The starting design was a 125-residue nanobody (VHH) modelled against a DUF982 domain-containing protein from Rhizobium. Every pose and binding outcome described here came from structure prediction, and none was measured.

Target sequence: MPTEIWQTPIEIAVGGGDHFKSVKNSREALATLMTCWPEKGGKSFAIAKRACMKSLSGEAEHAAAARAFLEAAIEVGILRS

Starting nanobody: QVQLQESGGGLVQAGGSLRLSCAASGRPLSDFITGWYRQAPGKEREFVATIFFSGRLKYADSVKGRFTISRDNAKNTVYLQMNSLKPEDTAVYYCAAYDIDEDPYTGSPVLQTYWGQGTQVTVSS

In silico complex, binder last:
């Protein structure tokens, strides 16, 4: 079985930059997209939601979801560097 | 796996132009999300521009209409054309490349991040 845990968490700024969140799998990524995202109209945002949902259903690889989430974080400028 | 080297920085008067280059060795930049960041003295590093995996582009609001990011796959180089420069654009500019790889042992997604050493851009009034 492919592991659902992302070996390197993707860290993002939330709450207008006051806090950081460490996202470790597609479930956490989807929750973050749905509840904490600063701009929900972007193309990468839409793709990331779909990829994370497909990863949770087993329709897509966990790496594909992580890749899409990374793009969404960069799109809105919240990736911790 | 990939090494990034920026060049093209320098001193320029306000209203001027510069083109930054980020040459990569090791792997094709088309395999990565690539972009430019900058850091002014005493400030946090901030986003400037990105080329996504699809080739779609994104810019910070502060540089839209003035800066253009592009990639030349034959030269394995990403560029930042900076026009209408302002003193506020003064910073060290960094090239970055991102990919999601898979751990060879577990198959787990692994974020891979690469940075260049930076190139100084100074805009005088």
């Amino acid at each position: 079985m492919p592991t659902e845990i992302w070996q390197t968490p993707i860290e993002i700024a939330v709450g207008g930059g006051d806090h950081f969140k460490s996202v470790k799998n597609s479930r956490e990524a989807l929750a973050t997209l749905m509840t904490c995202w600063p701009e929900k109209g972007g193309k990468s945002f839409a793709i990331a939601k779909r990829a994370c949902m497909k990863s949770l259903s087993g329709e897509a690889e966990h790496a594909a979801a992580a890749r899409a989430f990374l793009e969404a974080a960069i799109e809105v400028g919240i990736l911790r560097s | 796996q990939v090494q990034l080297q920026e060049s093209g920085g320098g001193l320029v008067q306000a209203g001027g132009s510069l083109r930054l280059s980020c040459a990569a060795s090791g792997r094709p930049l088309s395999d990565f999300i690539t972009g430019w960041y900058r850091q002014a003295p005493g400030k946090e590093r901030e986003f400037v521009a990105t080329i996504f995996f699809s080739g779609r582009l994104k810019y910070a609001d502060s540089v839209k209409g003035r800066f253009t990011i592009s990639r030349d796959n034959a030269k394995n180089t990403v560029y930042l054309q900076m026009n209408s420069l302002k003193p506020e654009d003064t910073a060290v500019y960094y090239c970055a490349a991102y990919d999601i790889d898979e751990d060879p042992y577990t198959g787990s997604p692994v974020l891979q991040t690469y940075w260049g050493q930076g190139t100084q851009v100074t805009v005088s009034s």

Numbering runs sequentially along each chain, not by an antibody scheme. The binder's CDR1 and CDR2 loops sat against a target helix, around Glu71, Ile74 and Glu75. Its CDR3 covered the same helix from His62 to Ile74 and reached the target's N-terminal loop at Ile5 to Thr8. Each design below was made by swaps in the best binder so far, called the parent, and compared with it.

## Design 1: p.Ile33Thr

The CDR1 swap p.Ile33Thr came out level with the parent in the prediction and was not kept. Ile33 had rested on the target's Leu70, Glu71 and Ile74, whereas threonine hydrogen-bonded to Glu71. The polar bond may have offset the lost packing.

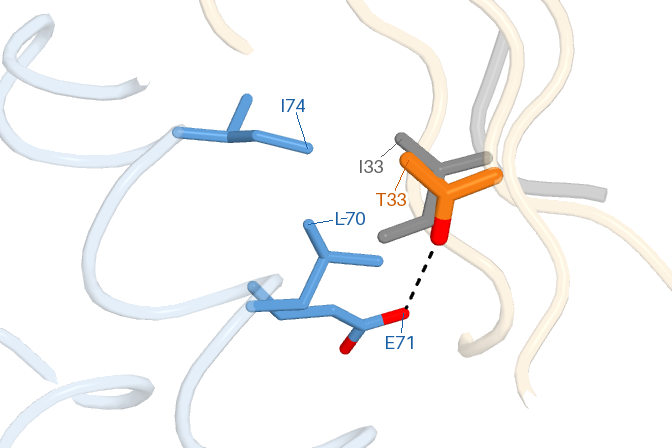
The p.Ile33Thr swap, with the old side chain gray, the new one orange, and target Leu70, Glu71 and Ile74 blue. In every panel, a dashed line is a polar contact in that particular model; the discussion ignores those that don't recur across predictions.

## Design 2: p.Ile33Tyr + p.Pro109Glu

With p.Ile33Tyr + p.Pro109Glu, the binder was predicted to bind far more weakly. In the parent, Ile33 lay on the helix, and CDR3's Pro109 nestled among target Trp6, His62, Ala63 and Ala66. The variant could not be placed reliably, so neither swap could be singled out.

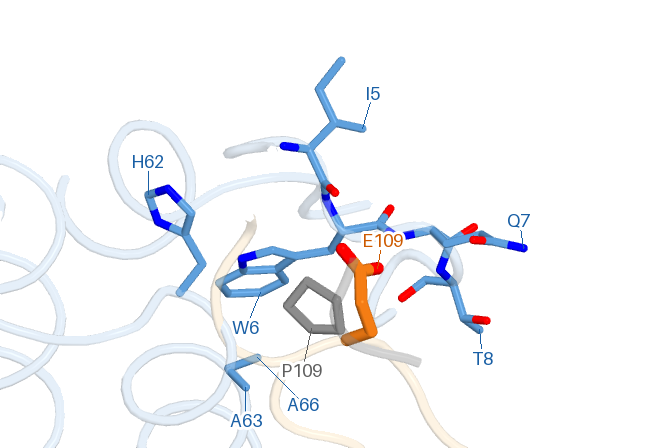
The p.Pro109Glu swap laid onto the parent's pose, with target Ile5 to Thr8, His62, Ala63 and Ala66.

## Design 3: p.Glu102Lys

In CDR3, p.Glu102Lys came out ahead in the prediction, and this design became the parent. Both side chains touched target Ala63, but lysine added a salt bridge to target Glu61. Placing a positive charge near that acid probably explained the gain.

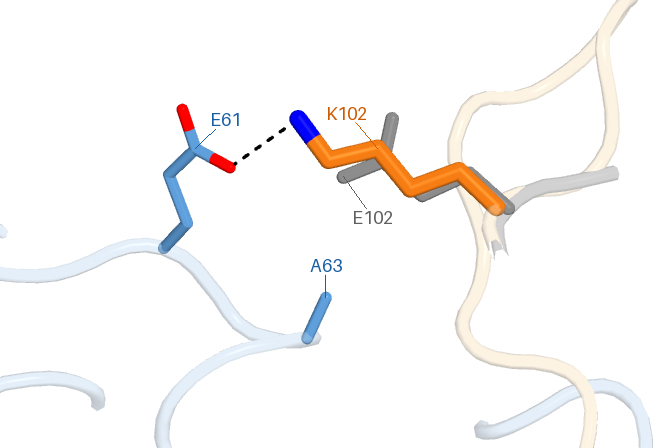
The p.Glu102Lys swap beside target Glu61 and Ala63.

## Design 4: p.Thr113Glu

Predicted binding tightened with p.Thr113Glu, which was carried forward. This CDR3 threonine had made no lasting contact, while the longer glutamate lay against target Ser81 and hydrogen-bonded to it. Reach plausibly mattered, although the binder also traded some helix packing for hydrogen bonds elsewhere.

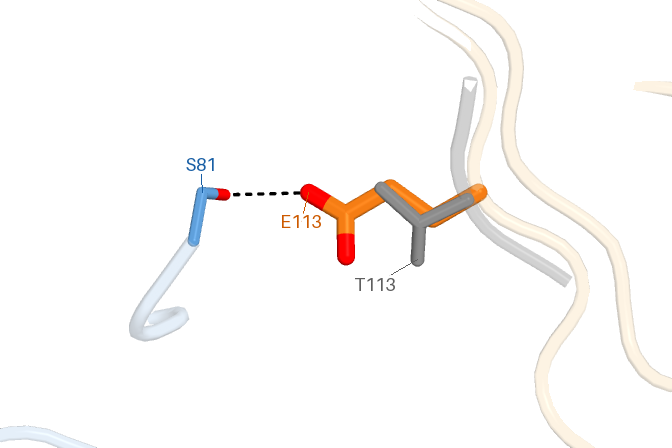
The p.Thr113Glu swap beside target Ser81.

## Design 5: p.Pro109Leu + p.Leu111Lys

The pair p.Pro109Leu + p.Leu111Lys fell behind in the prediction. Leucine at 109 kept the backbone hydrogen bond to target Gln7 but lost Ala66. Lysine at 111 still touched target Thr8, but gave up the backbone bond to it and the contact with Leu70. Either loss of nonpolar packing could have contributed.

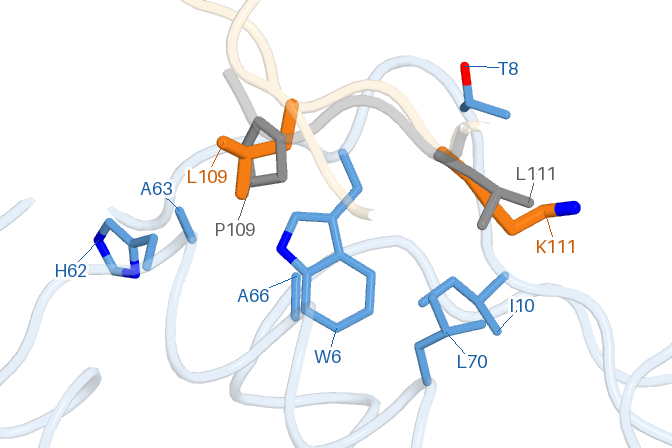
The p.Pro109Leu + p.Leu111Lys swaps among target Trp6, Thr8, Ile10, His62, Ala63, Ala66 and Leu70.

## Design 6: p.Tyr98Trp + p.Ile100Trp

Combining p.Tyr98Trp + p.Ile100Trp left the design far behind in the prediction. In CDR3, Tyr98 had covered target Ile74 and Leu79, and Ile100 had fitted against Ala63, Ala66, Arg67 and Leu70. No dependable pose emerged. The tryptophans may have been too bulky, but their effects were not separated.

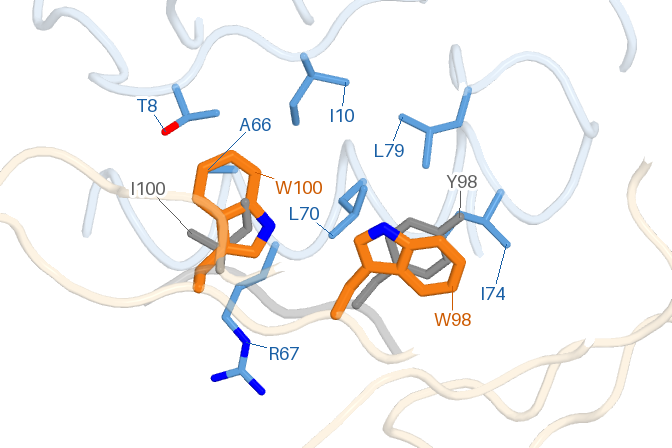
The p.Tyr98Trp + p.Ile100Trp swaps with target Thr8, Ile10, Ala66, Arg67, Leu70, Ile74 and Leu79.

## Design 7: p.Phe53Asp

The p.Phe53Asp design was predicted to bind more weakly. The CDR2 ring had lain across target Arg67 and Glu71, with a backbone hydrogen bond to the latter. Aspartate formed a salt bridge with Arg67 but brought its negative charge close to Glu71. Repulsion and lost packing apparently outweighed the new bridge.

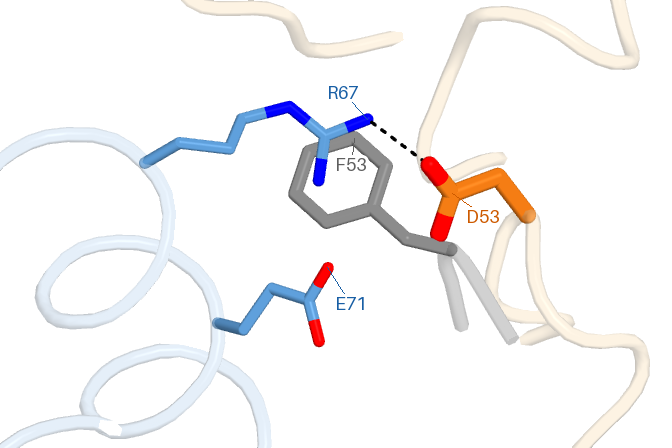
The p.Phe53Asp swap beside target Arg67 and Glu71.

## Design 8: p.Val110Ile

Predicted binding was essentially unchanged by p.Val110Ile, so the parent stayed. Either CDR3 side chain leaned on target Gln7, and the extra carbon found no new partner. Neighbouring binder residues gained hydrogen bonds to the target's backbone without evident benefit.

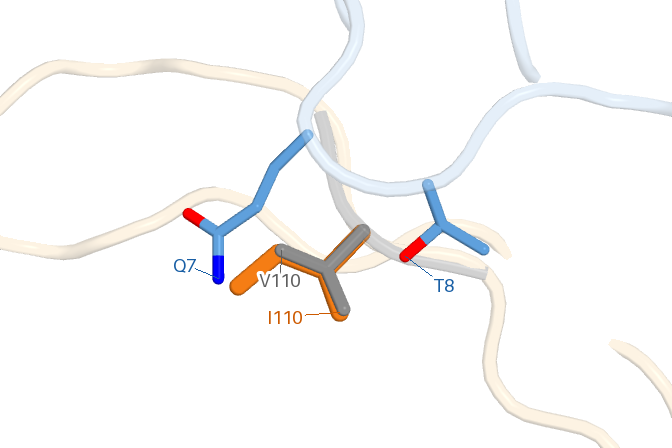
The p.Val110Ile swap near target Gln7 and Thr8.

## Design 9: p.Phe52His

After p.Phe52His, predicted binding was much weaker. In CDR2, Phe52 had pressed against target Glu71, Ile74 and Glu75, but the variant's position was too uncertain to assign contacts. A smaller, more polar ring may have covered Ile74 and the glutamates' carbon chains poorly.

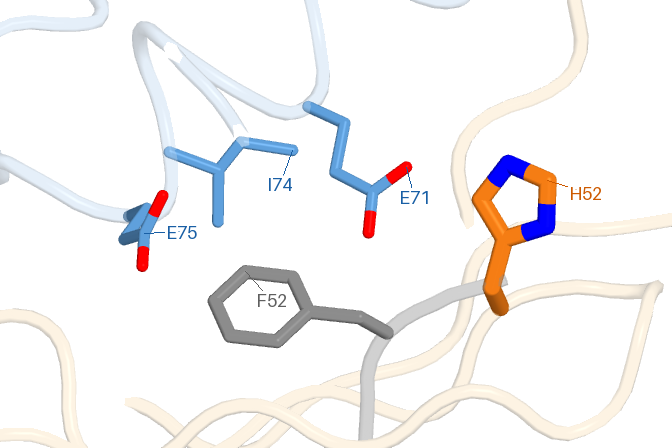
The p.Phe52His swap with target Glu71, Ile74 and Glu75.

## Design 10: p.Asp103Leu

The CDR3 swap p.Asp103Leu roughly tied with the parent in the prediction and was set aside. Aspartate had only grazed target Gln7, whereas leucine settled against it. Losses elsewhere, including the binder's Leu111 packing against target Thr8, may have cancelled any benefit.

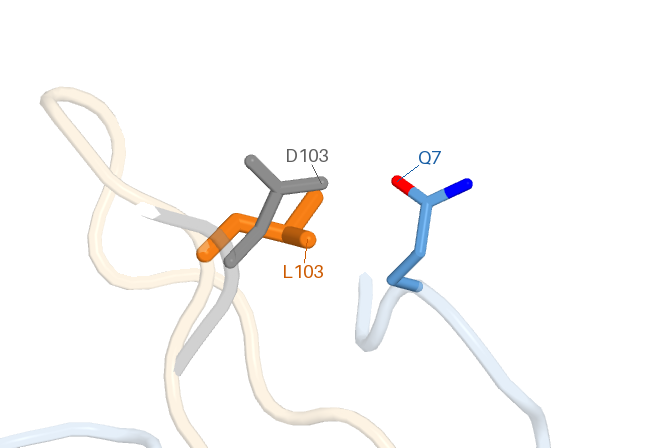
The p.Asp103Leu swap beside target Gln7.

## Design 11: p.Glu113Asp

The p.Glu113Asp design came out far behind in the prediction. Glutamate's hydrogen bond and packing with target Ser81 disappeared, and aspartate found no stable substitute. Backbone bonds to target Arg67 and Thr8 were also lost elsewhere. Since the charge was unchanged, and threonine had also missed Ser81, length seemed to be what counted.

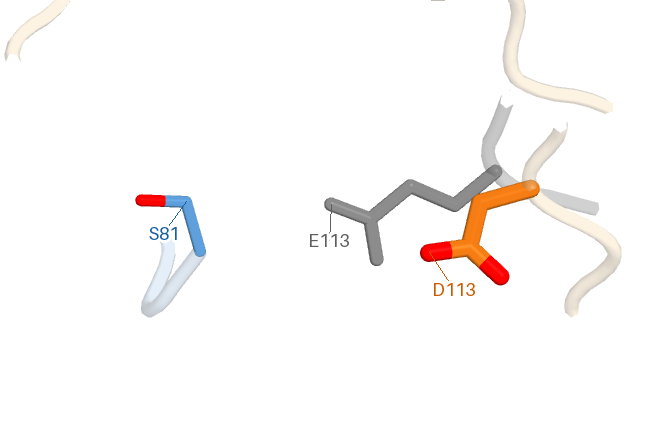
The p.Glu113Asp swap beside target Ser81.

## Design 12: p.Ser108Arg + p.Leu111Phe

With p.Ser108Arg + p.Leu111Phe, the binder was predicted to bind more tightly and became the parent. Ser108 had hydrogen-bonded to the backbone of target Met1 and Pro2, while arginine lay along Ile5 and Gln7. Phe111 kept the backbone bond to target Thr8 and the Leu70 contact, and shifted its other packing from Thr8 to Ile10 and Leu79. Fuller coverage of that hydrophobic patch may have helped, but neither swap was tested alone.

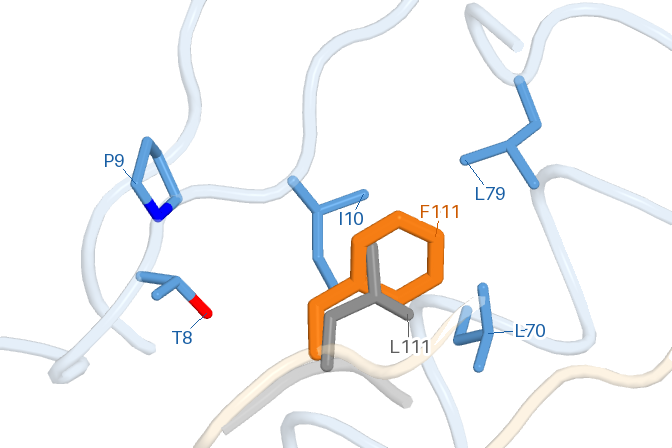
The p.Leu111Phe swap among target Thr8, Pro9, Ile10, Leu70 and Leu79.

## Design 13: p.Asp99Leu

The prediction scarcely moved with p.Asp99Leu, which was not retained. This CDR3 aspartate had formed a salt bridge with target Arg67, and leucine merely brushed Leu70. The bridge apparently added little, as can happen when water competes for both charges.

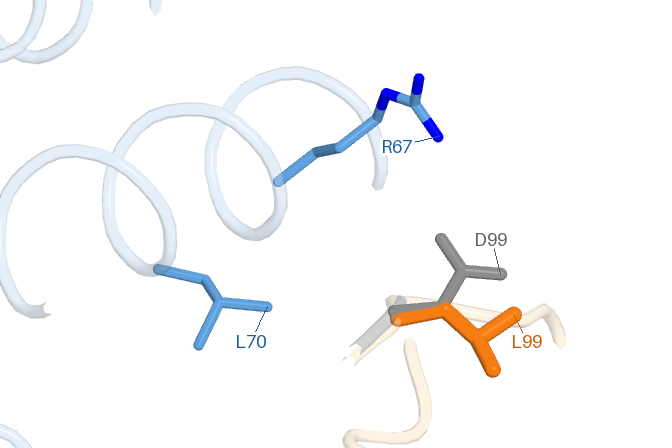
The p.Asp99Leu swap near target Arg67 and Leu70.

## Design 14: p.Ile33Thr

Tried on the current parent, p.Ile33Thr came out behind in the prediction. Threonine kept contact with target Ile74 and replaced packing on Glu71 with a hydrogen bond, while the binder's Arg56 lost its salt bridge to that glutamate. That loss might explain why a swap that was neutral in the starting design now carried a cost.

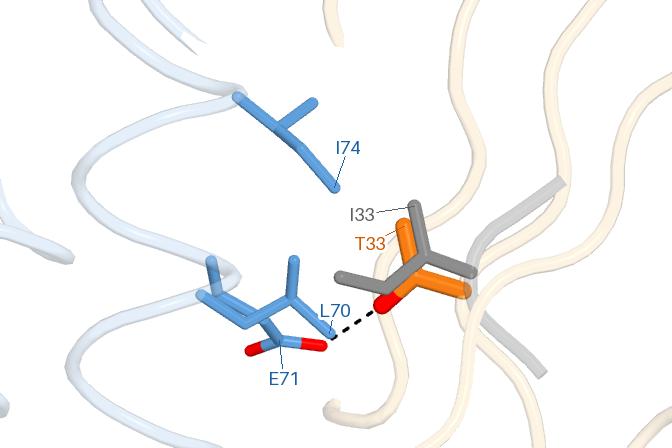
The p.Ile33Thr swap with target Leu70, Glu71 and Ile74.

## Design 15: p.Phe53Lys

The swap p.Phe53Lys weakened predicted binding. It removed the ring's contacts with target Arg67 and Glu71 and put a positive charge near Arg67. Together with the aspartate result, this suggested that either charge met a repelling neighbour here, while a neutral ring could lie across both.

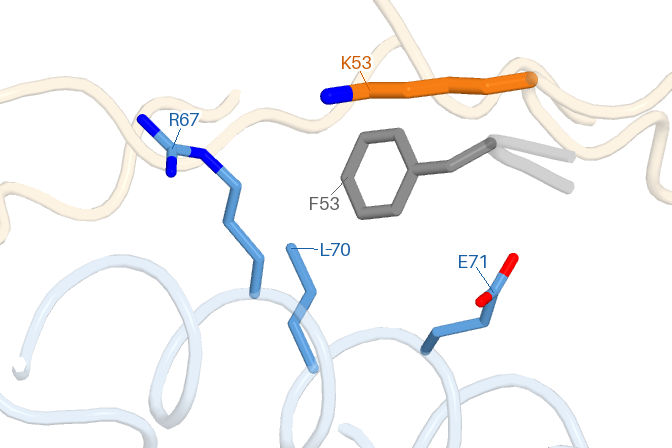
The p.Phe53Lys swap beside target Arg67, Leu70 and Glu71.

## Design 16: p.Pro109Leu

On its own, p.Pro109Leu put the design far behind in the prediction. Leucine preserved the backbone bonds to target Gln7 and Thr8 but again lost Ala66. The binder's Ile100 and Lys102 also came off target Ala63, and the salt bridge to Glu61 broke. Proline's compact, rigid ring probably both fitted this site and held CDR3 in shape.

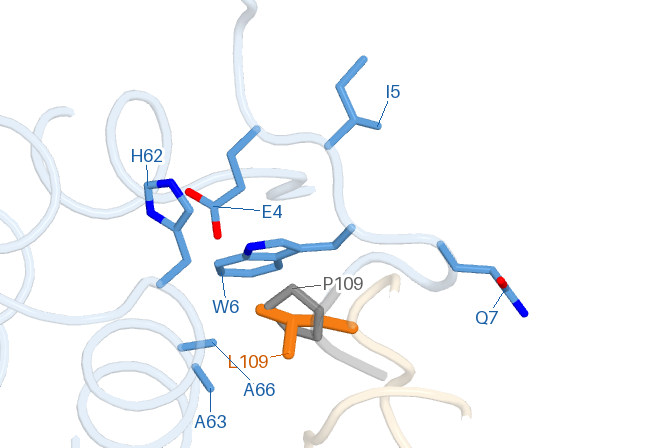
The p.Pro109Leu swap among target Glu4 to Gln7, His62, Ala63 and Ala66.

## The final design and the target's preferences

The best overall was design 12, carrying p.Glu102Lys + p.Ser108Arg + p.Leu111Phe + p.Thr113Glu. It was predicted to bind far more tightly than the start, with a confidently modelled interface.

Final nanobody: QVQLQESGGGLVQAGGSLRLSCAASGRPLSDFITGWYRQAPGKEREFVATIFFSGRLKYADSVKGRFTISRDNAKNTVYLQMNSLKPEDTAVYYCAAYDIDKDPYTGRPVFQEYWGQGTQVTVSS

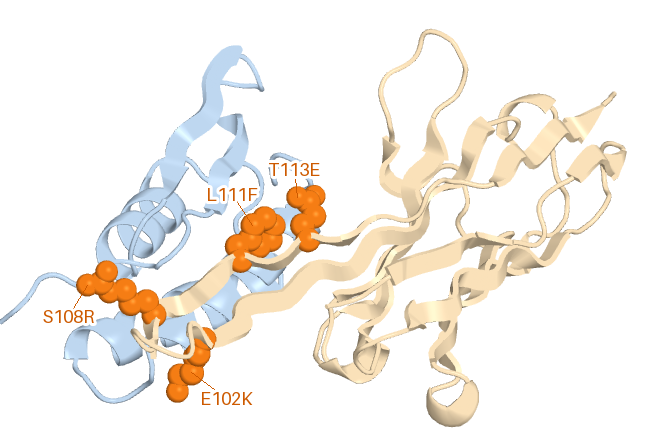
The final complex, with the target pale blue, the binder pale orange, and side chains that differ from the start as orange spheres.

Along the target helix, the predictions favored closely fitting nonpolar or aromatic binder residues: Ile33, Phe52, Phe53, Tyr98 and Ile100. They favored proline at 109, between target Trp6 and the helix, with its backbone paired to the N-terminal loop. The binder's Arg108 and Phe111 were favored as a pair, with the ring covering target Ile10, Leu70 and Leu79. At the edges, long polar side chains did best, with Lys102 reaching target Glu61 and Glu113 reaching target Ser81. Binder positions 99, 103 and 110 tolerated the hydrophobic swaps tried.

The predictions argued against either charge at 53, histidine at 52, leucine at 109, a shorter side chain at 113, and tryptophans at 98 and 100 together. Threonine at 33 was neutral at best.